Side-chain replacements in a minibinder against a Mobiluncus heavy metal-associated domain protein

The target is a heavy metal-associated domain protein from Mobiluncus, with this sequence: MARVTLKLWGLTCDKCVQHVTEDLSELEGVDSVEITRGEDKSGTAVVTGAAIPADEVLIETVKGAGDYTVEAIERQ

The starting design is an 83-residue minibinder: SRELERRARAEYNRLKQLIREGRIRDPRTAEQIARVHGRHLTRHVRRANEAAGAGNRAEEQAEIQQIAAKERRLQQLIRRFLQ

Structure prediction before any mutation:
Amino acid sequence: MARVTLKLWGLTCDKCVQHVTEDLSELEGVDSVEITRGEDKSGTAVVTGAAIPADEVLIETVKGAGDYTVEAIERQ
Amino acid sequence: SRELERRARAEYNRLKQLIREGRIRDPRTAEQIARVHGRHLTRHVRRANEAAGAGNRAEEQAEIQQIAAKERRLQQLIRRFLQ
Repeated sequence: MARVTLKLWGLTCDKCVQHVTEDLSELEGVDSVEITRGEDKSGTAVVTGAAIPADEVLIETVKGAGDYTVEAIERQ
Repeated sequence: SRELERRARAEYNRLKQLIREGRIRDPRTAEQIARVHGRHLTRHVRRANEAAGAGNRAEEQAEIQQIAAKERRLQQLIRRFLQ
């Protein structure tokens, strides 16, 4: 089971978190997504799955959900 | 809004055609990203229509801006993957 952590920016409300969570969860190969909001507009998404898509797909998914950005990606 | 949506979907269809022609590098990744943009486009169109029906001009305009951005994002996607 692979794990990818995304450092996010632009999260202004819980609805934003819900949208990004839904969009990431719908990706093929992703089993679960948990997003924790940090201070200000920051947040951390933990993506777990058997075949997590390439960084490029994750980045586009986040950016396309709204005006959010991926500041860092850490695969574990 | 209908014209902007049509332009964005035309870019999606252009990507699909380029994939059939073998012109796209890593076509699986490119299509995954395009599908994401397609889902987001559908959501923004629905929200724009709902906001218009409710008389919420500010929300409607915000959603229209998101719709307009999808054509550019799909064009950029194609440029990145075009052989």

The site is a mostly helical, acidic face of the target. One side presents H19, E22, D23 and E26, while the other runs from E56 through V57, E60 and T61 to G64 and A65, where the helix gives way to a loop. The binder lays its second helix across this face, and its third helix runs alongside. All structures and binding effects described here are computed, and none has been measured.

1. D26E lengthens a binder loop residue that has no stable contact with the target. The replacement is predicted to be neutral and is not kept. The glutamate comes near the like charge of target E56, apparently at little cost.

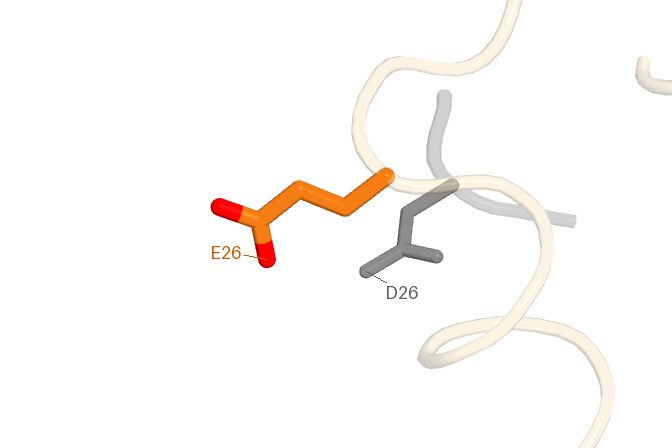
Binder D26E, with no target residue near enough to draw; close-ups show the old side chain in gray, the new in orange and target residues in blue. In every panel, a dashed line is a polar contact in that particular model; the text goes by what most predictions agree on, which may be fewer bonds.

2. H40N replaces a histidine on the binder's second helix that rests against target T61 and G64. Predicted affinity is essentially unchanged, so the starting design stands. The asparagine hydrogen-bonds to the backbone of target G64, which may just repay the lost ring packing.

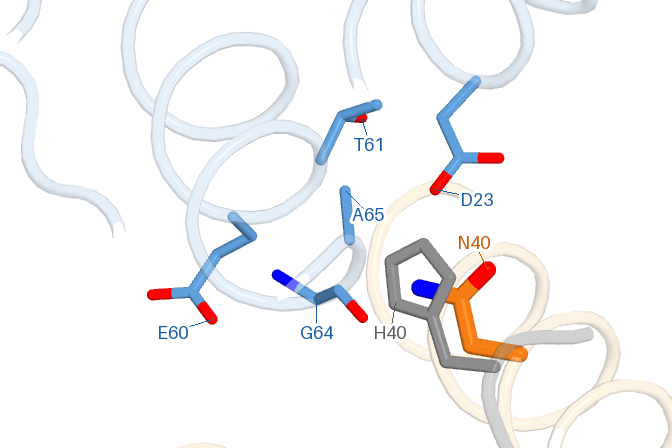
Binder H40N with target D23, E60, T61, G64 and A65.

3. R47A, farther along the same helix, removes an arginine that hydrogen-bonds to target H19. This is expected neither to help nor to hurt, and the arginine stays. Alanine makes no lasting contact, suggesting that the hydrogen bond is worth little here.

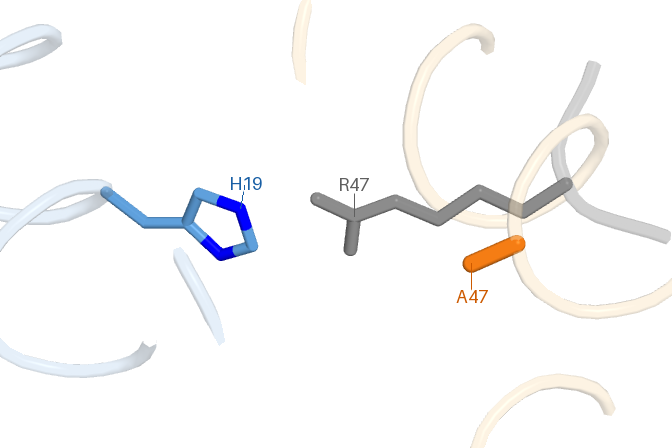
Binder R47A beside target H19.

4. T29M changes a threonine, early in the binder's second helix, that only grazes target V57. The predicted effect is neutral, and the variant is set aside. Methionine reaches target E56, but lying against a charged surface residue probably buries too little nonpolar area to matter.

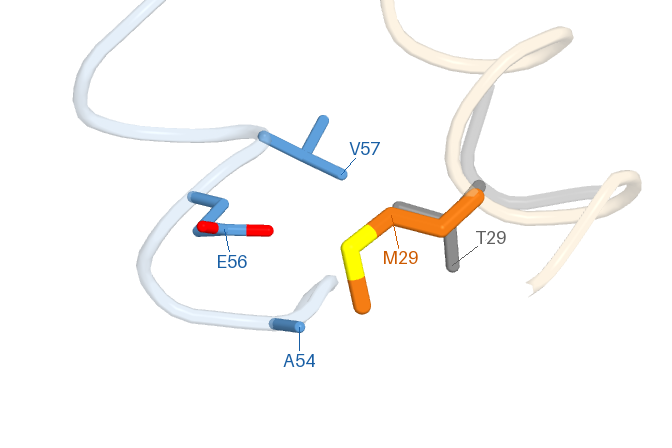
Binder T29M with target A54, E56 and V57.

5. H40Q puts glutamine in place of the binder histidine lying against target T61 and G64. Predicted affinity increases greatly, and this becomes the best design so far. Q40 fits against target D23 and G64 and hydrogen-bonds to both D23 and the backbone of T61. One methylene longer than asparagine, it seems to have the reach to link the two sides of the site. Nearby, binder R43 gains a salt bridge to target E26, binder H44 bonds to the target's G64 backbone, and binder R47 settles against target H19.

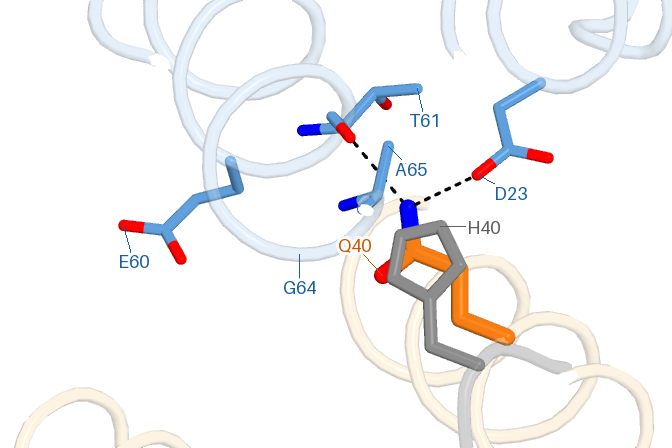
Binder H40Q among target D23, E60, T61, G64 and A65.

6. R80A truncates an arginine on the binder's third helix, now paired with target E60. Against the H40Q design, it is predicted to be neutral and is not carried forward. Alanine loses touch with the target, so the salt bridge probably contributes little, as is common where water competes for both charges.

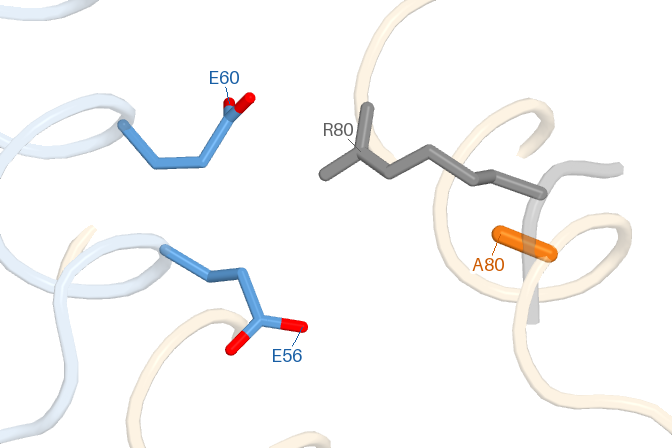
Binder R80A opposite target E56 and E60.

7. R47E reverses the charge of a binder residue that leans on target H19 and pairs with E22. Predicted affinity holds about level, and R47 is retained. The glutamate forms a salt bridge with target K15 and a hydrogen bond to H19, while the bonds from binder H37 to target E60 and from binder R43 to target E26 lapse. With partners of both signs within reach, this position seems able to trade one arrangement for another.

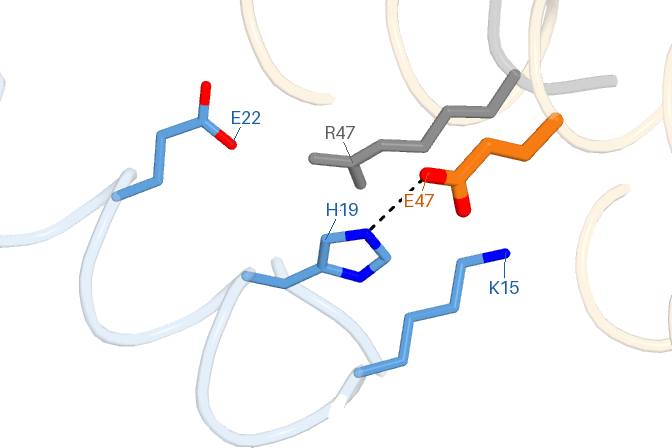
Binder R47E with target K15, H19 and E22.

8. K70Y replaces a lysine on the binder's third helix that just brushes target G64. It is predicted to be beneficial and joins H40Q in the best design so far. The tyrosine lies against G64 and hydrogen-bonds to its backbone, and binder H37 now nestles against target E60. Glycine leaves the backbone accessible to a flat ring, although the benefit could also come indirectly, through the positioning of neighboring binder side chains.

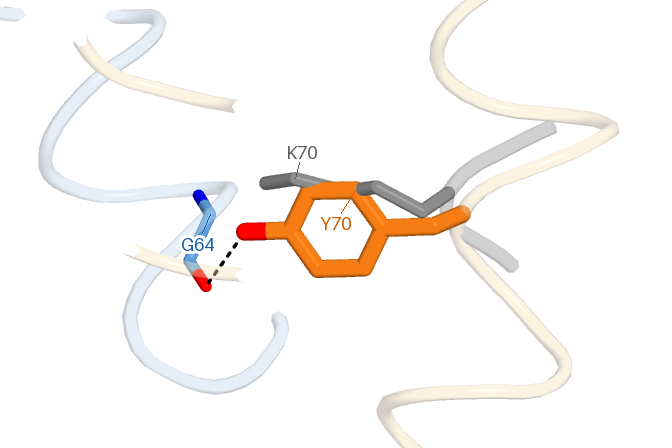
Binder K70Y beside target G64.

9. Q66R puts a positive charge on the third helix, where the binder's glutamine sits against G66 in the target loop. Predicted affinity decreases, and the glutamine stays. Arginine hardly contacts that glycine, and binder Q40 loses its packing with target D23. The longer side chain presumably fits this spot poorly, despite the acidic target D67 next door.

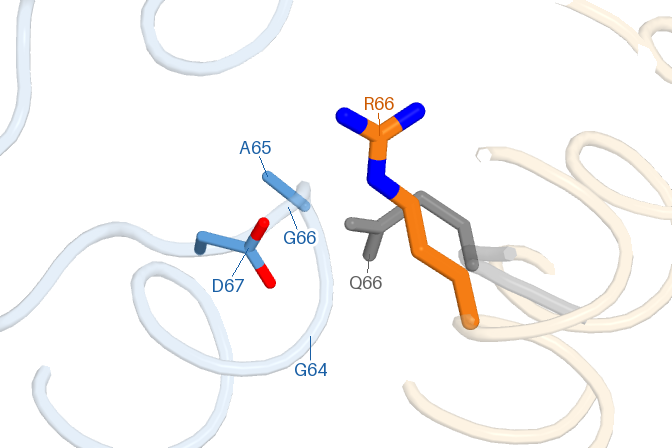
Binder Q66R with target G64, A65, G66 and D67.

10. Q66F swaps the same glutamine, resting on target G66, for an aromatic residue. The replacement is expected to hurt and is dropped. The ring covers target G66 and D67, but binder R73 exchanges its salt bridge with D67 for a bond to the target's K63 backbone. Binder H37 and Q40 also give up some contact. Taken with the arginine result, this suggests that bulk here unsettles the surrounding interface.

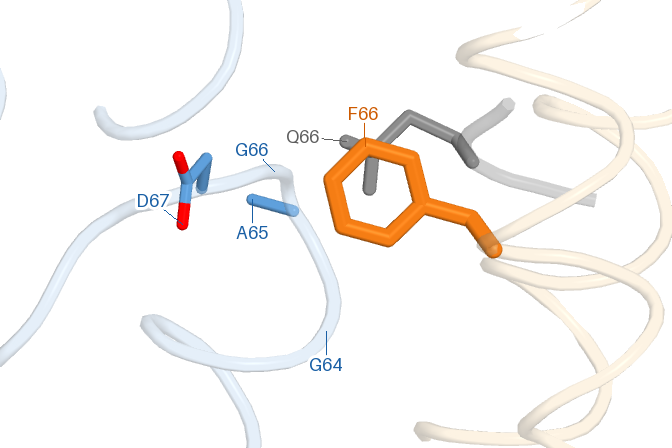
Binder Q66F with target G64, A65, G66 and D67.

11. F81M replaces a phenylalanine near the binder's C terminus that leans against target E56. There is no appreciable change in predicted affinity, and F81 remains. Methionine only skims E56, so close packing on this glutamate appears dispensable.

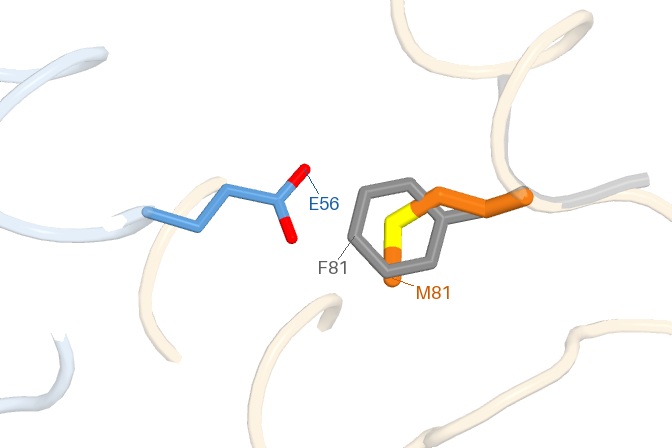
Binder F81M next to target E56.

12. Q40L substitutes a nonpolar side chain for the binder glutamine that bonds to target D23 and the T61 backbone. Predicted affinity decreases sharply, and Q40 is kept. Leucine still touches target D23, T61 and G64, but its side chain cannot hydrogen-bond. It probably screens those polar groups from water while offering them no partner. Binder R73 also loses its salt bridge to target D67.

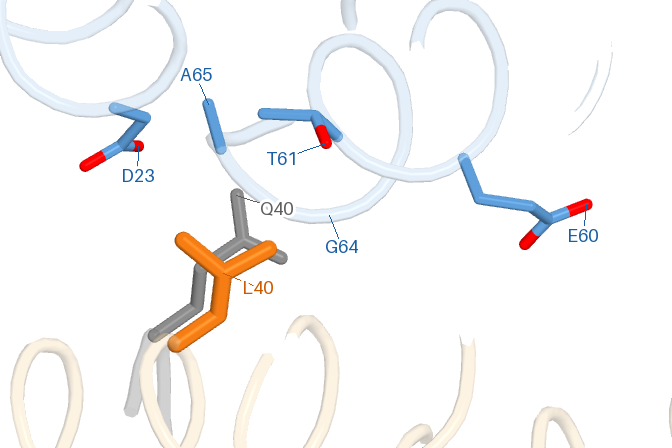
Binder Q40L among target D23, E60, T61, G64 and A65.

13. Q40H restores the starting histidine, now with binder Y70 present, in place of the glutamine linking target D23 and T61. This is predicted to be strongly deleterious and is not adopted. Histidine bonds to D23 and contacts T61 and G64, yet misses the T61 backbone bond, and binder R43 and R47 lose salt bridges to target E26 and E22, respectively. Of the residues tried here, only glutamine bonds to both sides of the site, which likely explains its advantage.

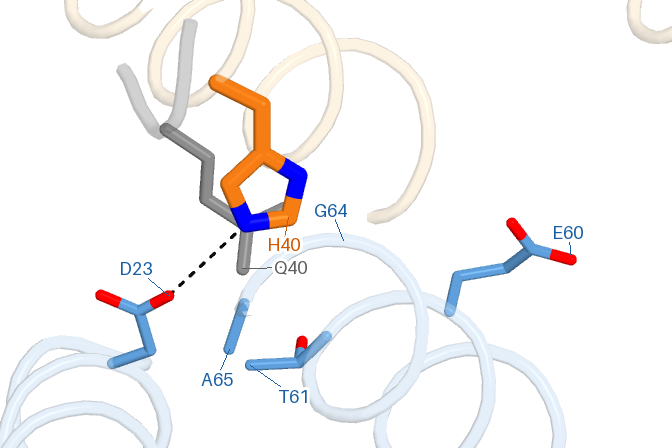
Binder Q40H among target D23, E60, T61, G64 and A65.

14. R43Y replaces an arginine on the binder's second helix that forms salt bridges with target D23 and E26. The variant is expected to hurt a great deal, so R43 stays. Tyrosine lies against target H19 instead, while binder R47 loses its hold on target H19 and E22 and ends up near the like charge of target K15. The cost probably reflects both the missing charge at the acidic patch and the displaced neighbor.

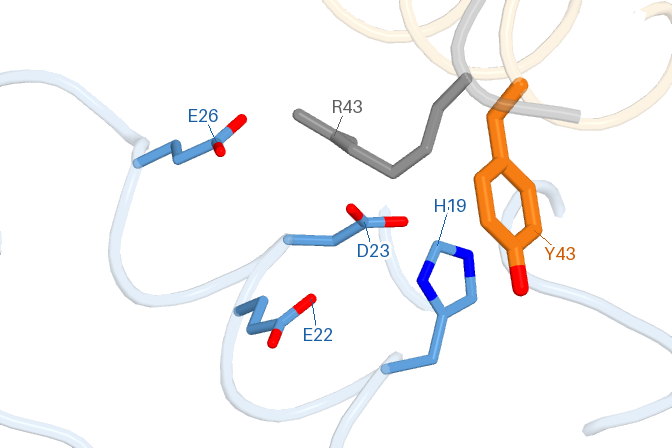
Binder R43Y with target H19, E22, D23 and E26.

15. R39E reverses a charge one turn earlier, where the binder's arginine pairs with target E26. Predicted affinity increases, and the replacement is added to the best design so far. E39 itself has no persistent target contact. Binder R46 gains a salt bridge to target E22, binder H44 meets target A65, and binder R43 trades its salt bridge with target E26 for packing. Binder Y70 loses its bond to target G64. Relieving repulsion along an arginine-rich helix may let these side chains settle better, but the contacts offer no direct explanation.

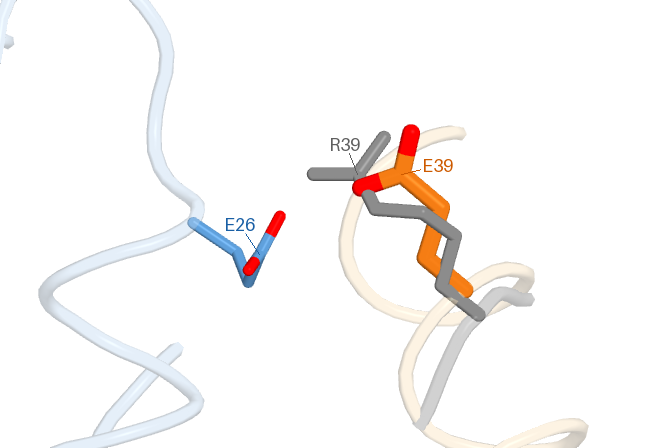
Binder R39E opposite target E26.

16. H44F replaces the binder histidine that hydrogen-bonds to the backbone of target G64 and touches A65. It is predicted to be deleterious, and the histidine is retained. Phenylalanine keeps the A65 contact without the hydrogen bond, and binder R47 loses a salt bridge to target D23. The end of a helix exposes backbone carbonyls, which plausibly favors a ring that can donate a hydrogen bond.

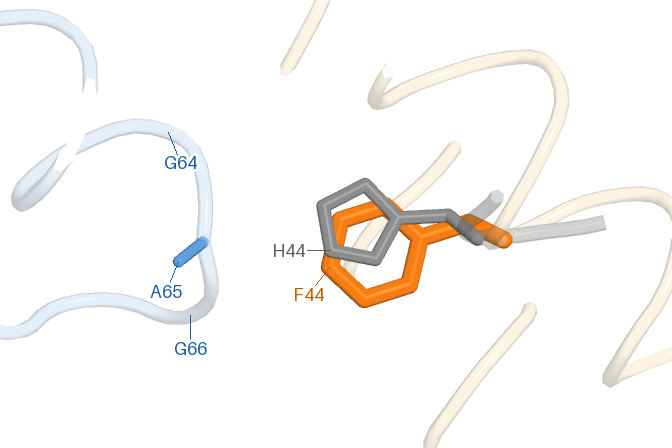
Binder H44F with target G64, A65 and G66.

17. Y70K returns lysine to a binder position where tyrosine, since R39E, has no stable target contact. Predicted affinity decreases, so Y70 stays. Lysine does bond to the backbone of target G64, but binder V36, H37 and R43 lose their packing against target L27, E60 and E26, respectively. The H37 packing arrives with tyrosine and leaves with it, suggesting that the ring mainly supports other interface residues.

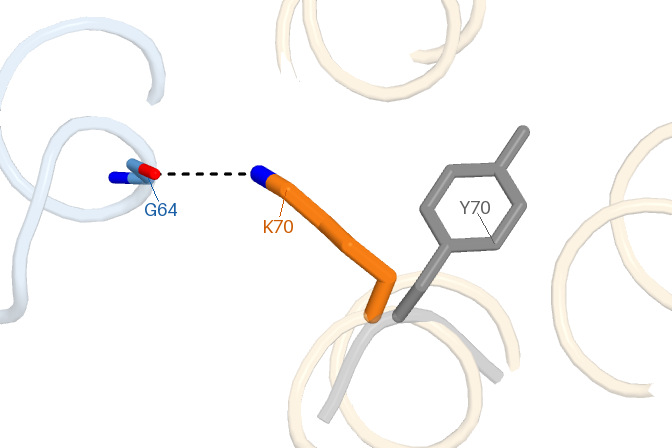
Binder Y70K beside target G64.

The best design overall is variant 15, which carries R39E/H40Q/K70Y and has a confidently modelled interface and far better predicted binding than the start: SRELERRARAEYNRLKQLIREGRIRDPRTAEQIARVHGEQLTRHVRRANEAAGAGNRAEEQAEIQQIAAYERRLQQLIRRFLQ

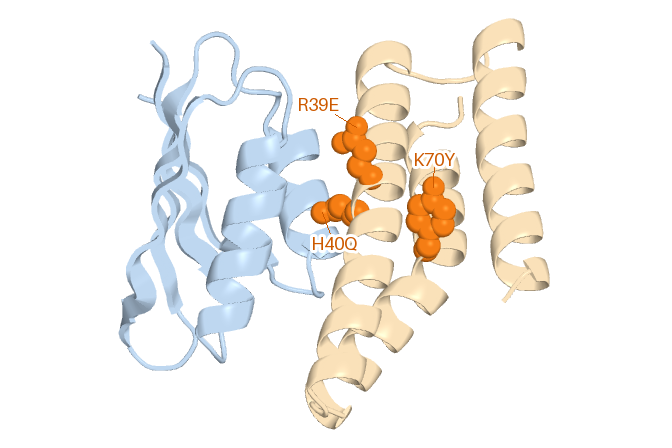
The final complex, with the target in pale blue, the binder in pale orange and side chains that differ from the start as orange spheres.

The predictions favor a binder that satisfies this target's polar groups with well-fitted side chains. At the center is glutamine at binder position 40, linking target D23 to the T61 backbone. Beside it, the models prefer arginine at 43, facing target D23 and E26, and a hydrogen-bonding ring such as histidine at 44, facing the target's G64 backbone. Binder I33 and V36 supply nonpolar contact around target V57, T61 and L27, though no variant tests them.

On the binder's third helix, the predictions favor glutamine at 66 over bulkier residues, and tyrosine at 70 over lysine. Binder positions 26, 29, 47, 80 and 81 tolerate the replacements tried. The things to avoid are leucine or histidine at 40, and trading the polar groups at 43, 44 or 66 for large aromatic rings. Nor does an acidic target reward positive charge everywhere: at binder position 39, glutamate is predicted to serve better than a salt-bridging arginine.